A patch of protein surface that mixes acidic side chains, nonpolar ones and exposed backbone poses a chemical problem for a binder. Covering the nonpolar parts is usually rewarded, but each polar group taken out of water needs a new partner, and all of this must fit in a limited space. The target here, a DUF4123 domain-containing protein from Burkholderiales, offers such a patch, and the binder is a nanobody of 115 residues.

Target sequence: MMNTAHWRVQELQHHSADIAWLNAEDARRAYEVAGLHDSKTHFGLNVNTVDSIERLVFGNDAATATKWLRARMPGTQQIVVVFGEDECFLCSSVFLVENWSDIFVPSRDDAMIYSHDTPLILFYCHENEIEVGQRRVFD

Starting nanobody: QVQLVESGGGLVQAGGSLRLSCAASGFTFPINNMAWYRQAPGKEREWVAAIFPLINFTKYADSVKGRFTISRDNAKNTVYLQMNSLKPEDTAVYYCYVRSDGPYWGQGTQVTVSA

Structure prediction before any mutation:
Amino acid sequence: MMNTAHWRVQELQHHSADIAWLNAEDARRAYEVAGLHDSKTHFGLNVNTVDSIERLVFGNDAATATKWLRARMPGTQQIVVVFGEDECFLCSSVFLVENWSDIFVPSRDDAMIYSHDTPLILFYCHENEIEVGQRRVFD
Amino acid sequence: QVQLVESGGGLVQAGGSLRLSCAASGFTFPINNMAWYRQAPGKEREWVAAIFPLINFTKYADSVKGRFTISRDNAKNTVYLQMNSLKPEDTAVYYCYVRSDGPYWGQGTQVTVSA
């Protein structure tokens, strides 16, 4: 279990019904998965491992960004949010779409977000931008 | 349509036990995260316990750790809250919660713990 005194755990404690912080072993594995899809040339998704990448620069209108995300995260999926090696949590995709602006802080946060259930993957960038794509499926 | 129906509440003496049930329908029960909340008269609704099926994980508010256990039965589409060593401060209406295509609440079941 992640250290409950960690500042991000405390910051998000009002979402306790919807967020499960990963223990060290599972967080390390999630961090390794995230690293497979991290771009080596920009803050975003690796074009060699992720297909169909779409990008949005989030403006001051959170409702527009939320609508954009909802269209690209259909249904209810279980997703992993990776801020860092010891900062990973599980939540539903519906929760993320409804709460991204409370979770991600511009100028502070970079995060990889990937689905346990589908190839869906996203990268939130500290410049308040997001990329969405599909992890490549091998034959 | 999502439906959550709580049962098992009642009056119990301090130190006693109750098991609450939440019968669920209208969503994919085995994968959705679920929780219990409670609300005492004149207070805000507070989170009590949550269950995350994908990773077989349960978590509890500090006030109930070691006394309450959340569990589930996929065959019955039911989430349980086993409440042991009950205290008068556990007196509240208890609500079942799920986030499927949005947040949903049951109508609640009253738990009253007498001194």

None of these binders has been made or tested, and all structures and binding effects are predictions. Residues are numbered sequentially along each chain, not by an antibody scheme.

In the starting model, the nanobody's framework and binding loops (the CDRs) gather around a target loop running from Ser16 to Ala20. CDR1 also reaches the target's Gln78, CDR2 its Leu90 and His116, and CDR3 a helix bearing Val94, Phe95 and Glu98. Each mutant is made from the working design, the best so far, and compared with it.

We begin with K59W. The nanobody's Lys59, in CDR2, rests against the target's Ser16 and hydrogen bonds to the backbone of Ser16 and Ile19. The predicted call is that this change greatly reduces binding. The mutant has no reliable placement on the target, so its contacts cannot be read. A rigid indole probably cannot replace a flexible chain whose small charged tip donates hydrogen bonds to backbone oxygens.

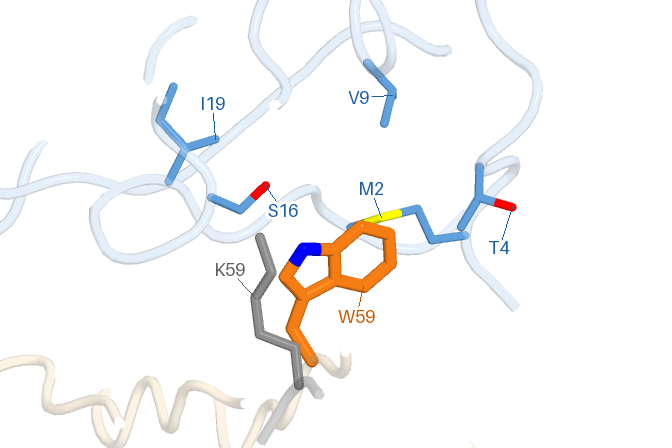
K59W near the target's Ser16 and Ile19, with the old side chain gray, the new one orange and target residues blue, as in all the close-ups. Each close-up shows one of several predicted models, with close polar atoms joined by dashes; a bond that most other predictions lack is treated as absent in the text.

R99G removes a CDR3 side chain that lies against the target's Asp18, Val94 and Phe95 and forms salt bridges with Asp18 and Glu98. When this mutant is assessed, its predicted binding is far weaker than that of the working design. No dependable pose emerges. Glycine likely leaves the nonpolar face of the helix uncovered, and may loosen CDR3 as well.

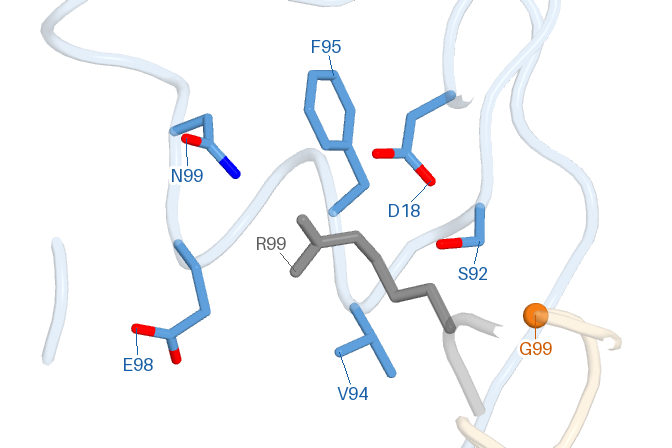
R99G beside the target's Asp18, Val94, Phe95 and Glu98.

F52R replaces a CDR2 ring that sits on the target's Asp18, Ile19 and Ala20. The binder with this change is a far weaker predicted hit than the working design, and its position on the target is uncertain. A nearby aspartate might seem to invite arginine, but this spot probably calls for a snug nonpolar ring, and burying a charge is costly.

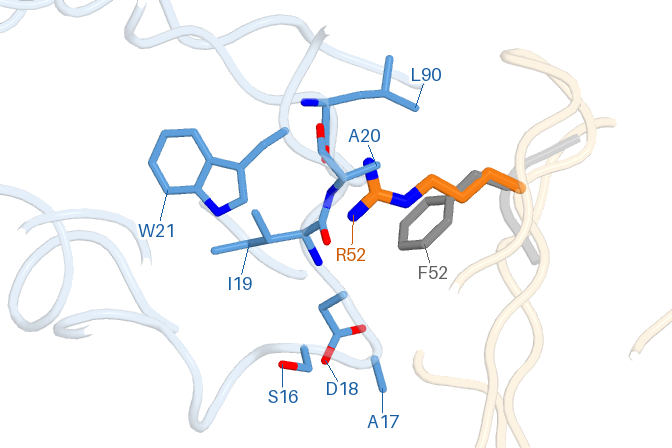
F52R, overlaid on the earlier design's pose, with the target's Asp18, Ile19 and Ala20.

In CDR1, N33R alters an asparagine that hydrogen bonds to the target's Gln78. The prediction is a large loss of binding, with no trustworthy arrangement of the two proteins. Arginine can also donate hydrogen bonds, but it is probably too long for a gap that a short amide spans.

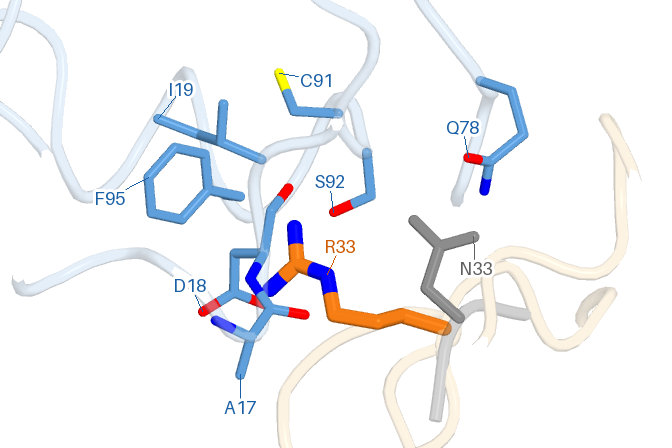
N33R, overlaid on the earlier design's pose, among the target's Asp18, Gln78 and Phe95.

K59R keeps the positive charge of the lysine that bonds to the target's backbone at Ser16 and Ile19. This mutant's binding is computed to be far weaker than the working design's, and the model cannot place it with confidence. Together with the tryptophan result, this suggests that the shape of the tip matters: a broad, flat guanidinium may not fit where a compact ammonium does.

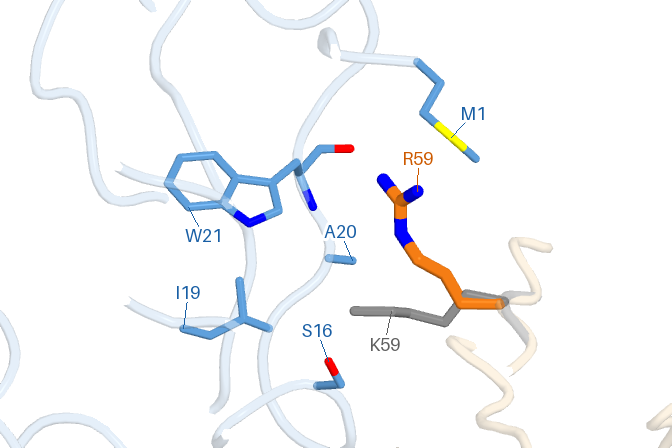
K59R, overlaid on the earlier design's pose, near the target's Ser16, Ile19 and Ala20.

N32H changes a CDR1 residue that only grazes the target's Thr76. With it, the binder is a stronger predicted hit than the working design. His32 settles against Thr76, and elsewhere the nanobody's Leu54 gains contact with the target's Leu90. The flat imidazole plausibly offers threonine more surface than the small amide does. N32H is carried forward into the working design.

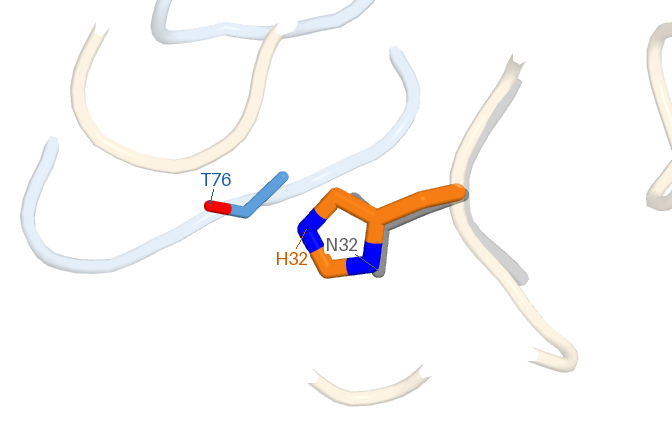
N32H next to the target's Thr76.

H32Q exchanges that ring, which leans on the target's Thr76, for a flexible amide. The predicted call is reduced binding. Gln32 still lies against Thr76, so the contacts alone do not explain the drop. The stiffer ring may fit better or pay less for being held still, and His32 stays.

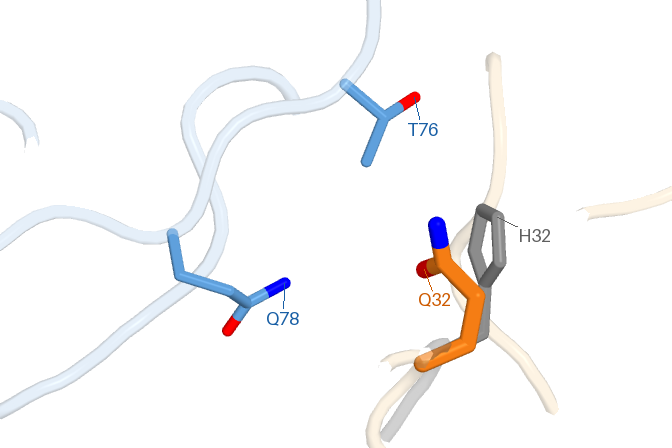
H32Q with the target's Thr76 and Gln78.

P103S concerns a CDR3 proline that brushes the target's Glu98. Here the modelled binding is weaker than that of the working design. Ser103 makes no lasting contact with the target, and the nanobody's Tyr97 no longer presses against the target's Asp18. Proline restricts the backbone, so its likely role is to hold CDR3 in shape for other residues.

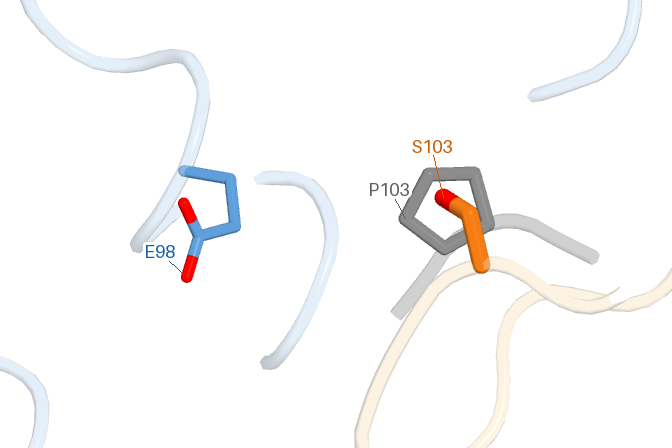
P103S near the target's Glu98.

A35M enlarges a CDR1 alanine that meets the target's Ala17, as do the nanobody's Tyr37, Trp47, Ala50 and Tyr97. The resulting binder is expected to be a far weaker hit than the working design, and it finds no convincing pose. These residues appear to form a socket sized for a methyl group, and methionine probably takes the space that Ala17 needs.

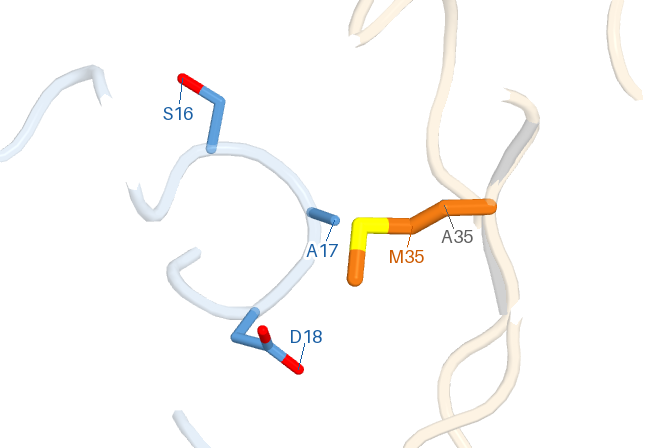
A35M, overlaid on the earlier design's pose, with the target's Ser16, Ala17 and Asp18.

I55M swaps one nonpolar side chain for another where CDR2 touches the target's Leu90. It is predicted to reduce binding. Met55 leaves Leu90 and makes only glancing contact with the target's Asp26. The nanobody's His32 gains a hydrogen bond to Thr76, but its Asn33 loses the one to Gln78. Branched isoleucine seems to hold its place against the leucine better than flexible methionine does.

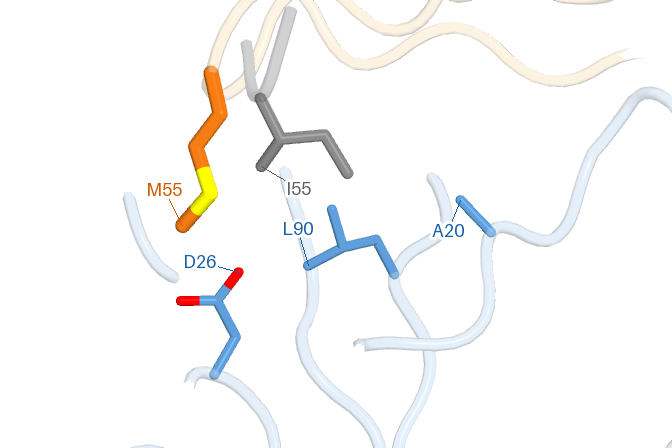
I55M among the target's Ala20, Asp26 and Leu90.

K59R now returns in the design carrying His32, again replacing the lysine bonded to the target's Ser16 and Ile19 backbone. Its binding is predicted to be far weaker than the working design's, once more without a credible pose. The change in CDR1 apparently does nothing to ease the demands on position 59.

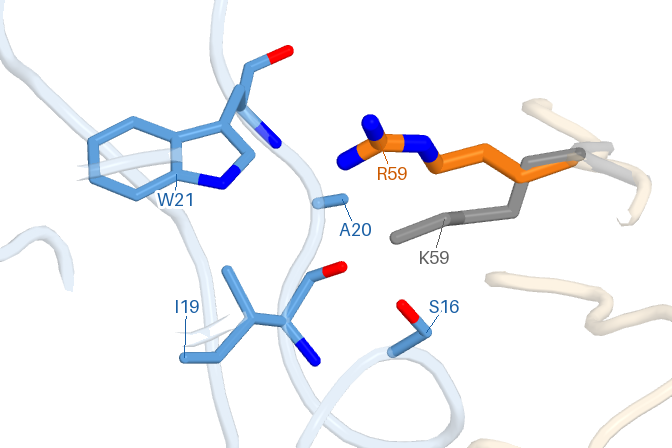
K59R in the His32 design, overlaid on the earlier pose, near the target's Ser16, Ile19 and Trp21.

F52Y adds just a hydroxyl to the ring covering the target's Asp18, Ile19 and Ala20. This binder is a far weaker computed hit than the working design, with no well-defined docking. The hydroxyl may lack room or a hydrogen bond partner. Like the arginine result, this points to a close-fitting spot that suits a purely nonpolar side chain.

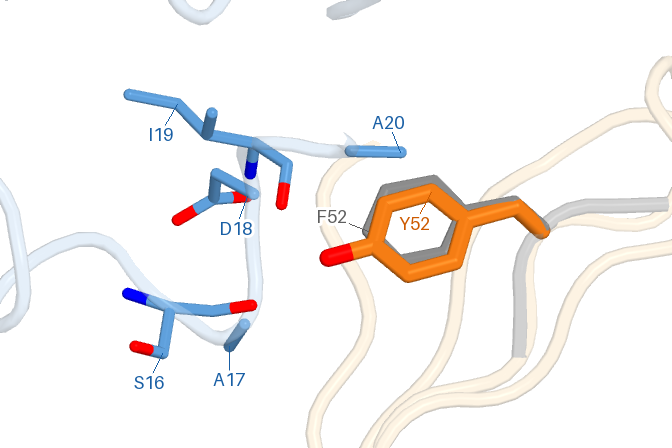
F52Y, overlaid on the earlier design's pose, beside the target's loop from Ser16 to Ala20.

L54R puts a charge in place of a CDR2 leucine that contacts the target's Gln78, Leu90 and His116. The predicted call is that it enhances binding. Arg54 keeps those contacts and adds a salt bridge to the target's Asp117. Its hydrocarbon stem can probably do the leucine's job while its tip reaches an acid that leucine cannot use. The working design now carries N32H+L54R.

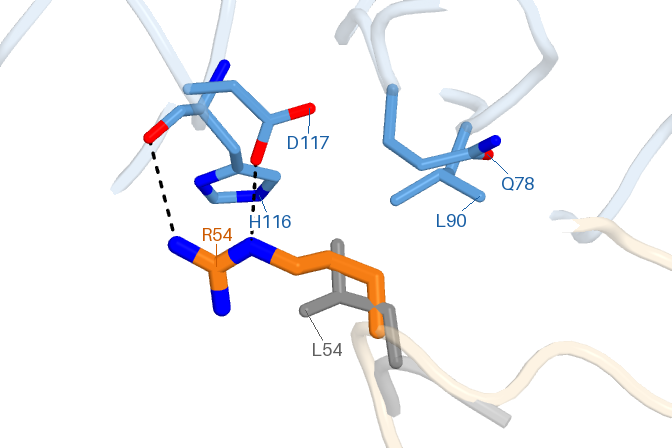
L54R with the target's Gln78, Leu90, His116 and Asp117.

H32E brings an acid to the position where the nanobody's histidine rests on the target's Thr76. The mutant's predicted binding is weaker than that of the working design. Glu32 still touches Thr76, though the nanobody's Arg99 loses some contact with the target's Asp18. As with glutamine, a flexible chain seems a poorer fit than the ring, and negative charge may be unwelcome near an acidic surface.

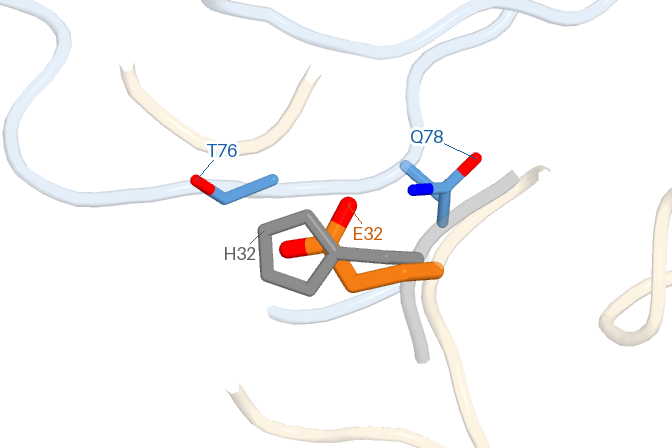
H32E with the target's Thr76 and Gln78.

D101S alters a CDR3 aspartate that only skims the target's Val94 and Glu98. The binder with this change is a far weaker predicted hit than the working design, and no stable pose is found. Such light contacts do not account for so large an effect. The aspartate may support the conformation of CDR3, although that is conjecture.

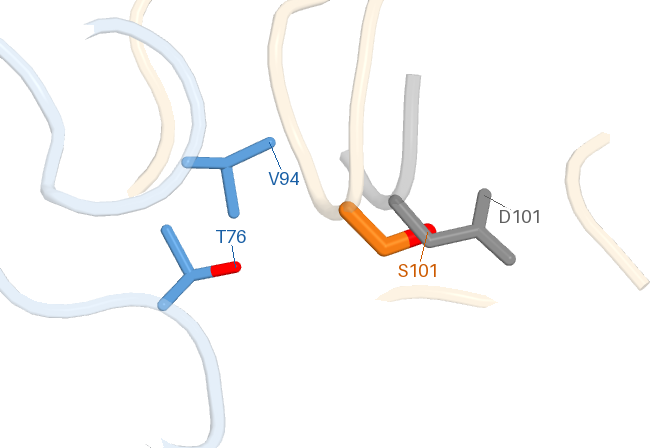
D101S, overlaid on the earlier design's pose, near the target's Thr76 and Val94.

R99F places an aromatic ring where the nanobody's arginine lies on the target's Val94 and Phe95 and pairs with Asp18 and Glu98. The prediction is greatly enhanced binding. Phe99 sits against Val94, Phe95 and Glu98, and the salt bridges are gone. Elsewhere, the nanobody's Ile31 gains contact with the target's Thr76, while its Arg54 loses touch with Leu90.

Read alongside R99G, this suggests that position 99 chiefly needs to cover the nonpolar face of the helix. Salt bridges often return little once the cost of taking their charges out of water is paid, and a ring largely avoids that cost. R99F joins the working design.

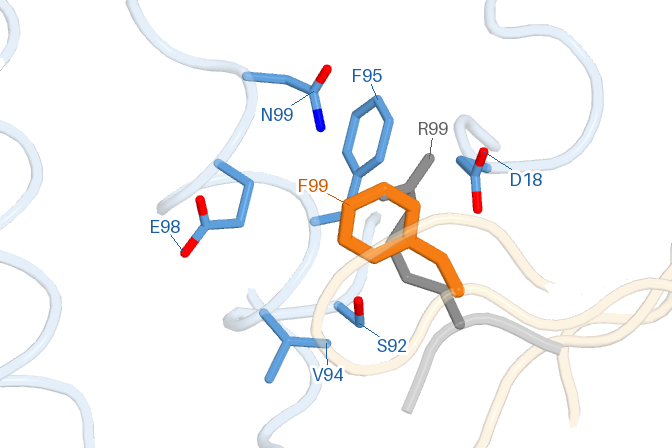
R99F beside the target's Asp18, Val94, Phe95 and Glu98.

Y97R replaces a CDR3 tyrosine that lies against the target's Ala17 and Asp18 and hydrogen bonds to Asp18. This mutant's binding is computed to be far weaker than the working design's, and its placement is unresolved. Arginine could in principle pair with the aspartate, but tyrosine probably does two jobs, walling in Ala17 with its ring while presenting a hydroxyl to Asp18. Tyr97 stays.

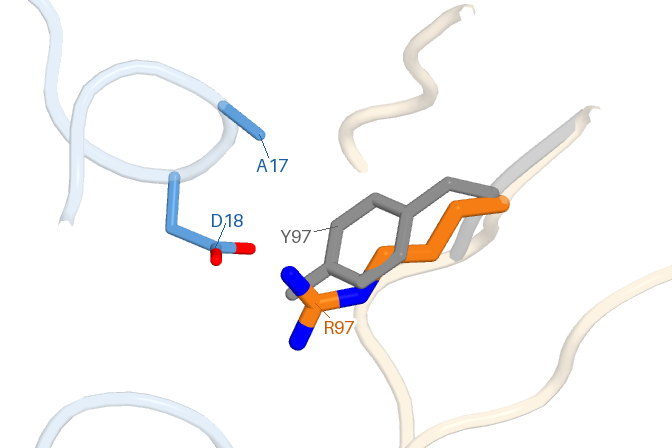
Y97R, overlaid on the earlier design's pose, with the target's Ala17 and Asp18.

The best design overall is N32H+L54R+R99F, which is predicted to bind far better than the starting nanobody and has a confidently modelled interface. In that model, His32 also hydrogen bonds to the target's Thr76, the backbone of Ile31 to its Gln78, and Arg54 to the backbone of its His116.

Final nanobody: QVQLVESGGGLVQAGGSLRLSCAASGFTFPIHNMAWYRQAPGKEREWVAAIFPRINFTKYADSVKGRFTISRDNAKNTVYLQMNSLKPEDTAVYYCYVFSDGPYWGQGTQVTVSA

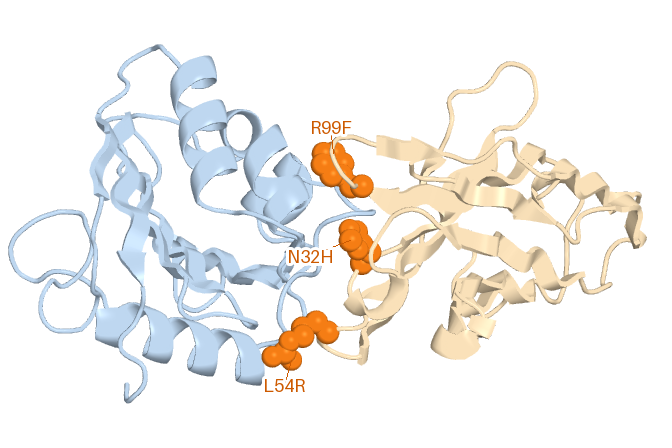
The whole final complex, with the target pale blue, the nanobody pale orange and the side chains that differ from the start as orange spheres.

What the predictions favor against this target is, first, a close fit around its loop from Ser16 to Ala20. The nanobody supplies this with a small Ala35 facing Ala17, a nonpolar Phe52 over the loop, Lys59 bonding to its backbone and Tyr97 bonding to Asp18. Around that core, they favor an aromatic ring at nanobody position 99 for the target's Val94 and Phe95, arginine at 54 for Asp117, histidine at 32 for Thr76, a short amide at 33 for Gln78 and a branched nonpolar side chain at 55 for Leu90.

The predictions argue against extra bulk around the target's loop, even from substitutions as mild as lysine to arginine or phenylalanine to tyrosine. They also argue against leaving position 99 bare or replacing the nanobody's Asp101 and Pro103, which matter more than their light contacts suggest. Acidic residues on the target are not reason enough to add arginine, which is favored here only where it keeps the existing contacts and reaches a new partner.